Interviewer: The target is a DUF2007 domain-containing protein from Flavobacteriaceae: MTVPNRHIKLYTGSFIEIQRLQLDLNDAEIPFFIKNNNESAKLAGFGSLSDSVELHIFAADLERATNILNALKSELNS

The starting nanobody is: QVQLVESGGGLVQAGGSLRLSCAASGRTFSIKAMGWFRQAPGKEREIVGAIHWKTGYTYYADSVRGRVTISRDYAQNTVYLQMNSLKPEDTAVYYCAASDTSALYSSNAAEYYDYWGQGTQVTVSS

This is the structural model for those sequences.
């Protein structure tokens, strides 16, 4: 049961966008990784940066995760 | 309401191996990920690796990649950390953690790992 340790960036967005995306990925049982660049800015005394949260997934899940992302983008663009 | 109990820590010589276990009990149906973390004196707690419960996908920190393996016993709600080729810098308290999300790693681990064990000491002597 060895899956490559490599993961790819699926989406970079705001805190709210990423929270929505991770709820859908949770429901689909797709593992993901979060890189939140705001923590570095906060520690240095800077405020939050817009579109600074990255969500990554394993490459094997790219097709499923992209379908979920596209459905979410369609919903948010109404 | 998930309880995590680590075991298997101890003293080992450099180059040796050690297997840690973490048994989960309570409301374990909600667990989607389990991870191993470690904290050496005076250092920040860092991820060692994680496993996604349903898929078995694993993640390993670069500092241990190739020397550790995480596995699970699905029926007993137990995760293992096999550590090989141990070095003195692996000396730390090792913690088991569990998450209700499929997040394997986050820059802020406290946000995603809600349940933590009490830790087990691993000491690697030269």
């Amino acid at each position: 049961m060895t899956v490559p340790n490599r993961h790819i960036k699926l989406y970079t967005g705001s805190f709210i966008e990423i929270q929505r995306l991770q709820l859908d990925l949770n429901d689909a049982e797709i593992p993901f990784f979060i890189k939140n660049n705001n923590e570095s800015a906060k520690l240095a005394g800077f405020g939050s940066l817009s579109d600074s949260v990255e969500l990554h997934i394993f490459a094997a899940d790219l097709e499923r995760a992209t379908n979920i992302l596209n459905a979410l983008k369609s919903e948010l663009n109404s | 309401q998930v309880q995590l109990v680590e075991s298997g820590g101890g003293l080992v010589q450099a180059g040796g191996s050690l297997r840690l276990s973490c048994a989960a009990s309570g409301r374990t149906f909600s667990i989607k990920a389990m991870g191993w973390f470690r904290q050496a004196p005076g250092k920040e707690r860092e991820i060692v690796g994680a496993i996604h419960w349903k898929t078995g996908y694993t993640y390993y920190a670069d500092s241990v990649r190739g020397r550790v393996t995480i596995s699970r016993d699905y029926a007993q709600n137990t995760v293992y950390l096999q550590m090989n080729s141990l070095k003195p810098e692996d000396t730390a308290v090792y913690y088991c953690a569990a998450s209700d999300t499929s997040a394997l790693y986050s820059s802020n681990a406290a946000e995603y790992y809600d349940y933590w064990g009490q830790g087990t000491q691993v000491t690697v002597s030269s």

Every structure and binding outcome here is computed, not measured.

The first design is K32I/H52Y/T55N, numbering each chain sequentially. What happens?

Designer: The binder's Lys32 forms a salt bridge with target Glu29. His52 rests against target Glu29 and Pro31, which Thr55 only grazes. The design ranks far lower than the start, which remains the parent sequence, the one being built on. No reliable pose emerges. Losing the charge pair may hurt, but the substitutions cannot be judged separately.

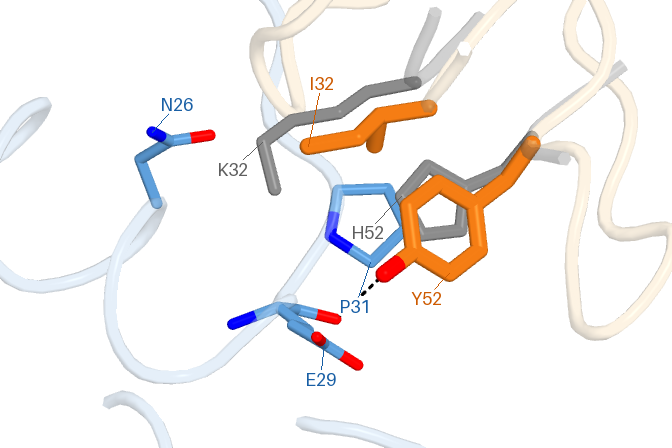
H52Y and K32I, with old side chains gray and new ones orange, near target Asn26, Glu29 and Pro31 in blue. The close-ups each come from a single predicted structure, whose polar contacts are dashed; the text counts only contacts that most of the models share.

Interviewer: What about L104F/Y112R, in CDR3?

Designer: Leu104 lies against target Pro31, Phe33 and Phe58 and pairs its backbone with Phe32. Tyr112 hydrogen-bonds to target Gln22 and touches Ile34. This design ranks lower, and its placement is uncertain. Phenylalanine may fit the leucine's space poorly, or arginine may be too polar beside target Ile34.

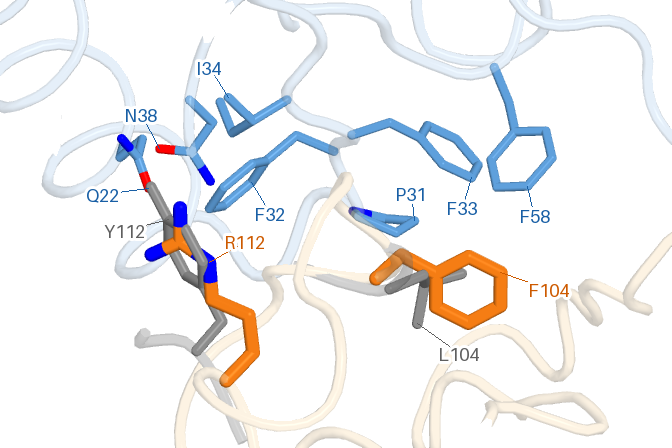
L104F and Y112R near target Gln22, Pro31, Phe33, Ile34 and Phe58.

Interviewer: And H52Y/T101K/E111Y?

Designer: His52, in CDR2, contacts target Glu29 and Pro31, while Thr101 and Glu111 merely brush target Asn26 and Phe15, respectively. The result is a lower rank. Tyr52 adds a hydrogen bond to the target's Glu29 backbone, Lys101 stays marginal, and Tyr111 finds no lasting partner. The salt bridge to Glu29 passes from binder Lys32 to Lys54, perhaps a poor exchange.

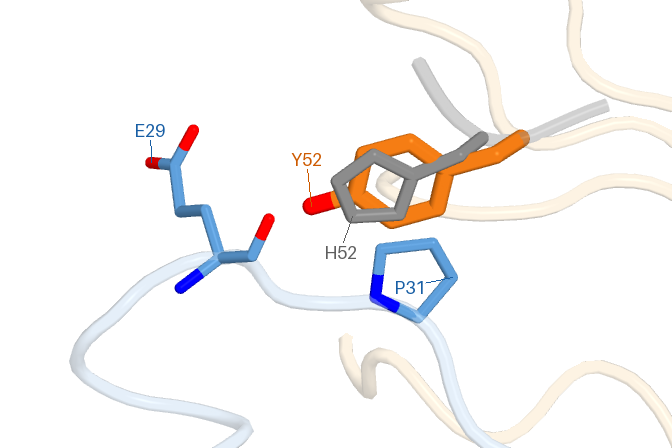
H52Y beside target Glu29 and Pro31.

Interviewer: How does S102D/L104F fare?

Designer: Ser102 makes backbone hydrogen bonds to target Asn26 and Phe32, and Leu104 covers the target's Pro31, Phe33 and Phe58 patch. The pair ranks far lower, with no dependable pose. Aspartate might be repelled by target Glu29, and Phe104 is again a suspect.

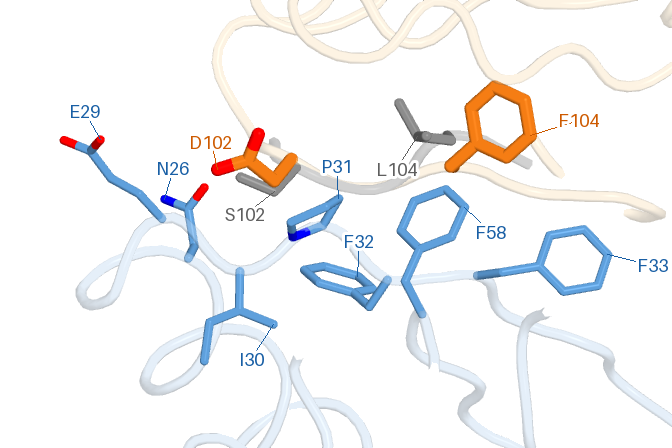
S102D and L104F near target Asn26, Glu29, Pro31, Phe33 and Phe58.

Interviewer: What does Y105W/S107D do?

Designer: Both CDR3 residues pair their backbones with Ile34, on a target strand. Tyr105 also leans on target Phe33, and Ser107 bonds to the target's Asn36 backbone. The design ranks higher and becomes the parent sequence. Those bonds persist, while Trp105 spreads across target Phe33 and Ile34, and Asp107 meets target Lys35. A broader ring and an acid beside a lysine could each help.

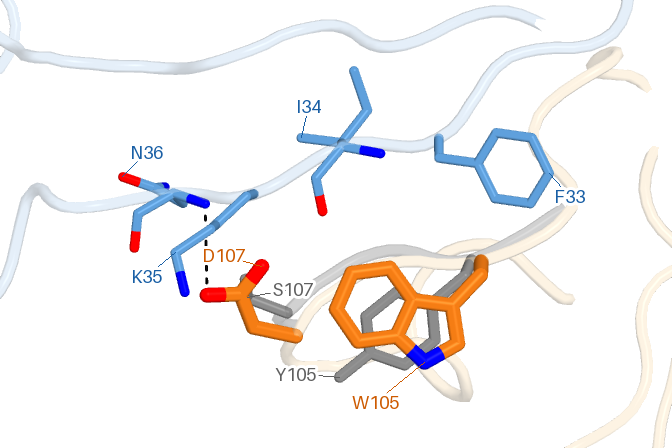
Y105W and S107D along target Phe33, Ile34, Lys35 and Asn36.

Interviewer: Where does S102N/D107T land?

Designer: Ser102 sits by target Asn26 and Phe32, and Asp107 runs along target Ile34 to Asn36. It ranks lower than the new parent sequence. Asn102 adds a bond to target Asn26 and reaches Glu29, but binder His52 loses Glu29, and Thr107 gives up target Lys35. Crowding at 102 or the missing charge at 107 may outweigh the gains.

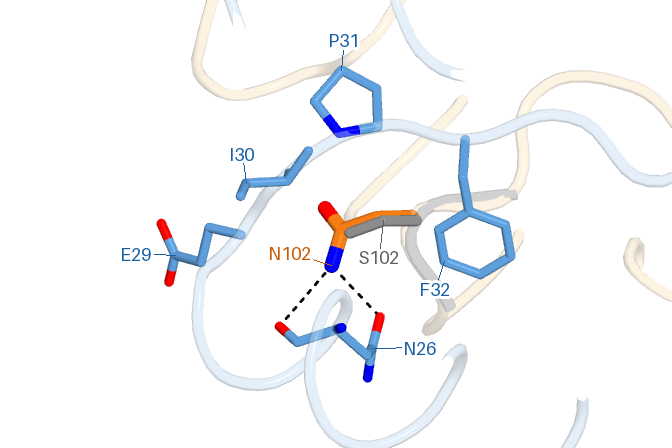
S102N among target Asn26, Glu29 and Phe32.

Interviewer: And S102N/W105G/D107G?

Designer: Besides the same serine, this replaces Trp105 and Asp107, which together follow the target from Phe33 to Asn36. It also ranks lower. Asn102 again gains bonds to target Asn26, but both glycines lose their backbone pairing with target Ile34. They remove side-chain surface and probably loosen the loop.

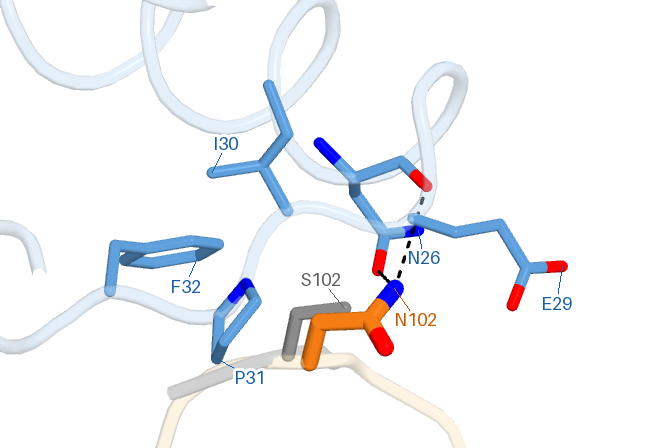
S102N with target Asn26, Glu29, Pro31 and Phe32.

Interviewer: What comes of G56P/N108R?

Designer: Neither Gly56 in CDR2 nor Asn108 in CDR3 touches the target consistently. The design ranks higher, and both substitutions are carried forward. Arg108 now lies against target Asn36, Asp107 gains a bond to that residue, and binder Tyr57 bonds to target Asp61. Pro56 stays out of contact, though it might stiffen the loop holding Tyr57.

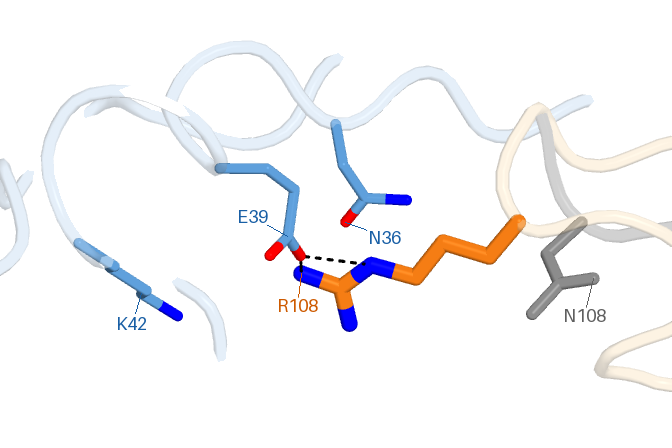
N108R near target Asn36, Glu39 and Lys42.

Interviewer: How about A103I/L104M/Y112W?

Designer: Ala103 touches target Phe32, Leu104 the target's Pro31, Phe33 and Phe58, and Tyr112 target Gln22 and Ile34. A higher rank makes this the parent sequence. Ile103 extends to target Ile34, Met104 keeps the leucine's contacts, and Trp112 reaches target Phe32 while giving up the hydrogen bond to Gln22. Fuller coverage of this hydrophobic surface is the likely benefit.

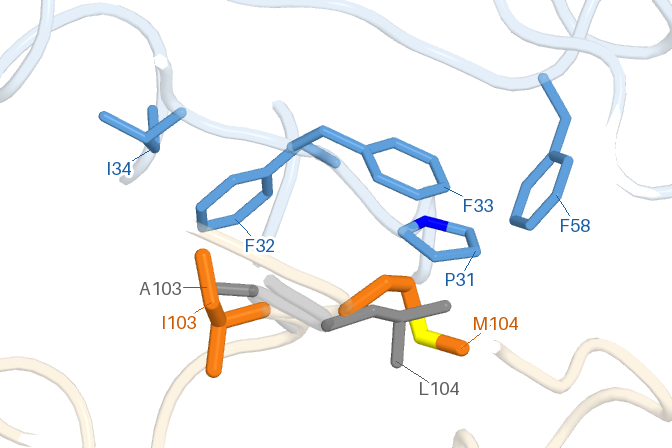
A103I and L104M against target Pro31 to Ile34 and Phe58.

Interviewer: What happens with D107F/R108E?

Designer: Asp107 bonds to target Ile34 and Asn36 and touches Lys35. Arg108 contacts target Asn36 and, in this comparison, forms a salt bridge with Glu39. The design ranks far lower and cannot be placed reliably. Phenylalanine has no way to replace the aspartate's side-chain bonds, and Glu108 could repel target Glu39.

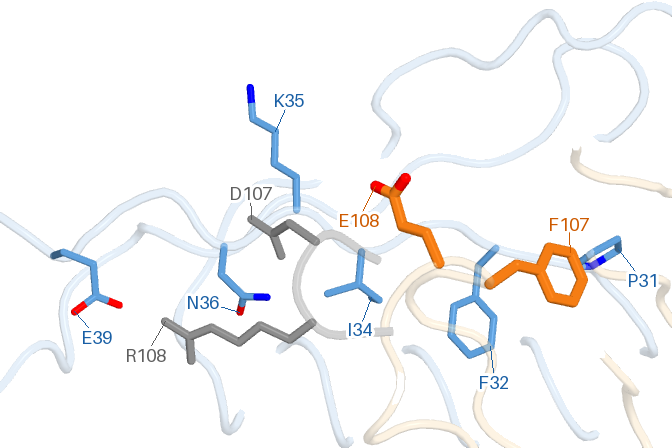
D107F and R108E laid onto the parent sequence's pose, near target Ile34, Lys35, Asn36 and Glu39.

Interviewer: And W53L/S102G?

Designer: Trp53, in CDR2, has no stable partner on the target. Ser102 bonds to target Asn26 through both side chain and backbone, and pairs with Phe32. This ranks higher, so both substitutions join the parent sequence. Gly102 keeps just the backbone bonds, Leu53 remains out of contact, and binder Tyr59 picks up target Asn5. The contacts do not readily explain the gain, although glycine may ease a tight approach.

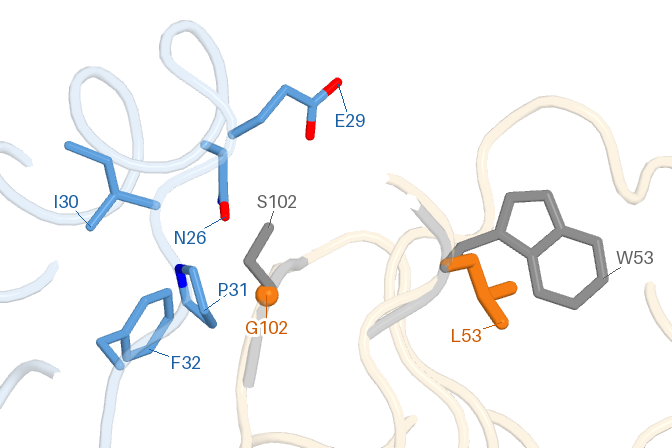
S102G and W53L, with target Asn26, Glu29 and Phe32.

Interviewer: What is the effect of G102L/I103L?

Designer: Gly102 holds target Asn26 and Phe32 through its backbone, and Ile103 covers target Phe32 and Ile34. The design ranks far lower. Leu103 keeps the same partners, but Leu102 presses on target Glu29 and Pro31, both of which binder His52 loses. That suggests the larger side chain displaces the histidine.

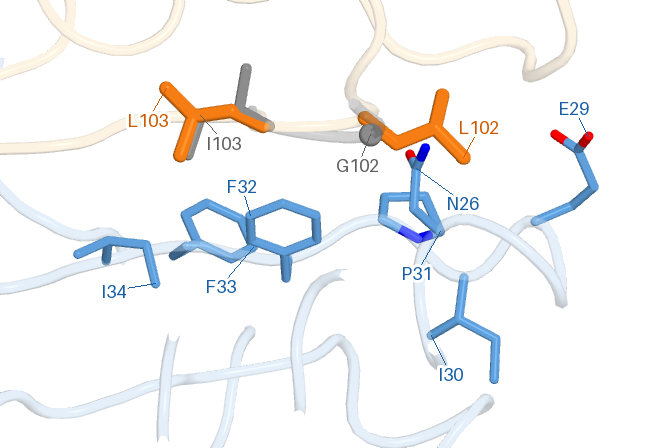
G102L and I103L near target Asn26, Glu29, Pro31, Phe32 and Ile34.

Interviewer: How does Y59L/I103F/M104V compare?

Designer: Tyr59, in CDR2, touches target Asn5 and Phe33, while Ile103 and Met104 between them cover target Pro31 to Ile34 and Phe58. It ranks far lower, leaving no trustworthy pose. All the replacements are hydrophobic, so shape probably matters too: valine, for instance, lacks methionine's reach.

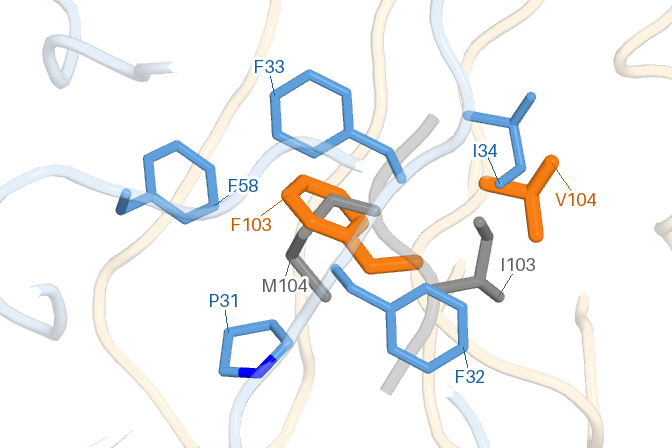
I103F and M104V beside target Pro31 to Ile34 and Phe58.

Interviewer: What about M104L/W105G/D107G?

Designer: Met104 occupies the patch around target Phe58, Trp105 spans target Phe33 to Lys35, and Asp107 bonds to target Ile34 and Asn36. This one ranks far lower too. Leu104 preserves its contacts, but Gly105 retains only backbone pairing and Gly107 scarcely reaches target Ile34. Binder Ser106 and Arg108 also lose contacts, so the glycines are the likelier cause.

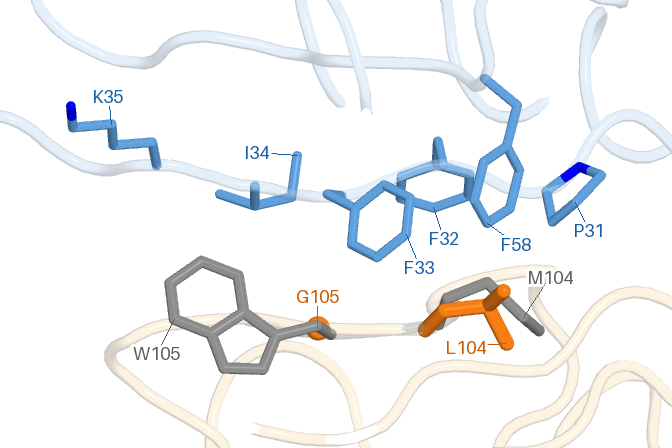
M104L and W105G along target Pro31 to Lys35 and Phe58.

Interviewer: And K32I/K54Y?

Designer: Both lysines meet target Glu29, Lys32 from CDR1 through a salt bridge and Lys54 from CDR2 by resting against it. Replacing them ranks far lower, with no settled pose. Positive charge near that glutamate seems valuable, though neither lysine is tested alone.

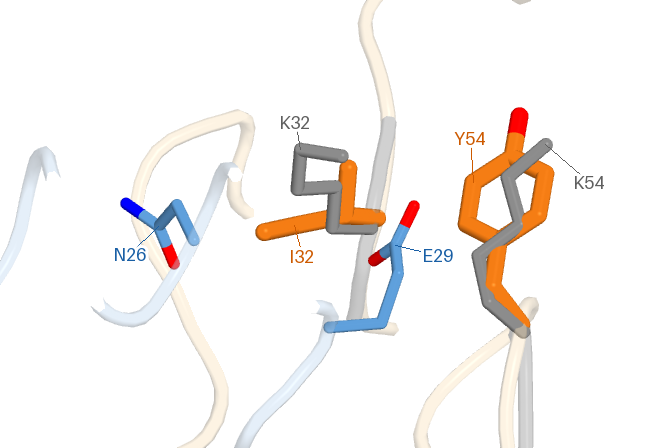
K32I and K54Y laid onto the parent sequence's pose, beside target Asn26 and Glu29.

Interviewer: What does G102R/D107E bring?

Designer: Gly102 bonds to target Asn26 and Phe32, and Asp107 to target Ile34 and Asn36. The rank is far lower. Arg102 stretches over target Asn26, Glu29 and Ile30, and binder Lys32 loses its salt bridge. Glu107 keeps the bond to the target's Asn36 backbone but not to its side chain. Arginine may compete with the lysine, and glutamate may be too long.

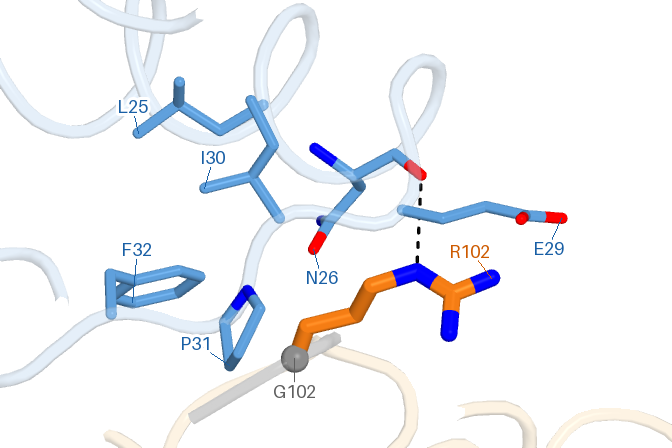
G102R among target Asn26, Glu29, Ile30 and Phe32.

Interviewer: How does Y59E/R108K do?

Designer: Tyr59 lies against target Asn5 and Phe33, and Arg108 against target Asn36. The design ranks about level, and the parent sequence stays. Glu59 keeps target Phe33 and bonds to His7, while Lys108 still reaches target Asn36. Binder Ser106 loses target Ile34, so gains and losses may cancel.

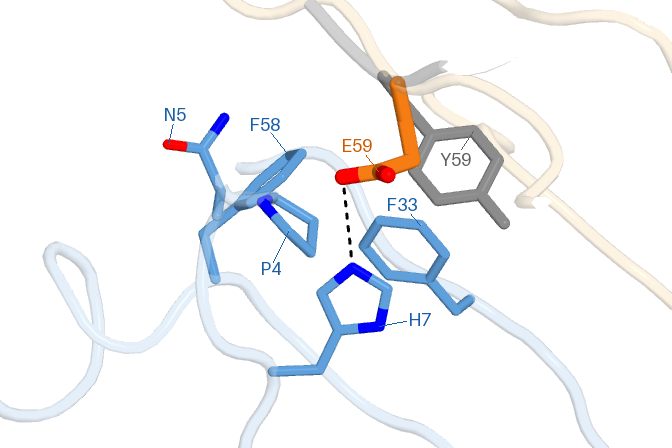
Y59E near target Asn5, His7 and Phe33.

Interviewer: And G102N/W105G?

Designer: Gly102 has its backbone bonds to target Asn26 and Phe32, and Trp105 covers target Phe33 to Lys35. This design ranks far lower. Asn102 adds bonds to target Asn26 and Glu29, but binder His52 and Lys54 lose Glu29, and Gly105 keeps only its backbone pairing. Crowding and the missing ring may both contribute.

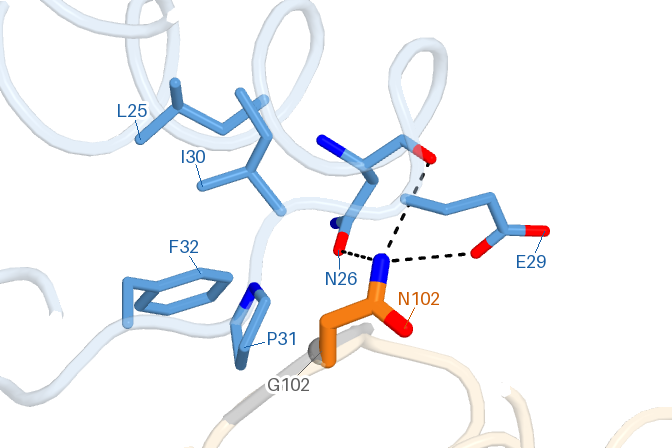
G102N beside target Asn26, Glu29 and Phe32.

Interviewer: Which design is best overall?

Designer: The one carrying W53L/G56P/S102G/A103I/L104M/Y105W/S107D/N108R/Y112W. It ranks far higher than the start and has a confidently predicted interface.

Its sequence is: QVQLVESGGGLVQAGGSLRLSCAASGRTFSIKAMGWFRQAPGKEREIVGAIHLKTPYTYYADSVRGRVTISRDYAQNTVYLQMNSLKPEDTAVYYCAASDTGIMWSDRAAEWYDYWGQGTQVTVSS

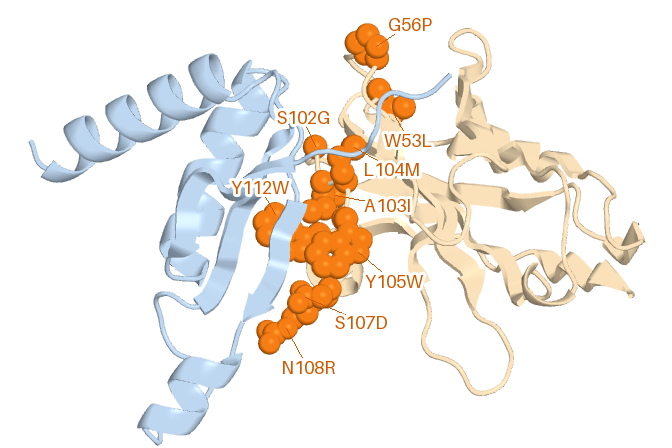
The whole final complex, with the target pale blue, the binder pale orange and side chains that differ from the start as orange spheres.

Interviewer: So what does this target want from a binder?

Designer: The predictions favor a CDR3 whose backbone pairs with the target from Phe32 to Ile34, with well-fitted hydrophobic side chains around it. Ile103 and Trp112 cover target Phe32 and Ile34, methionine or leucine at 104 meets target Pro31, Phe33 and Phe58, and Trp105 lies along the strand. They also favor a tiny residue at binder position 102, aspartate at 107 beside target Lys35 and Asn36, and binder Lys32, His52 and Lys54 around target Glu29. Binder position 108 appears to accept either arginine or lysine, and 59 shows some tolerance.

Since the substitutions come in groups, each preference is an inference. On that basis, the predictions argue against anything larger than serine at 102, even when it adds contacts, and against glycine at 105 or 107, phenylalanine at 103, 104 or 107, an acid at 108, and removing the lysines near target Glu29.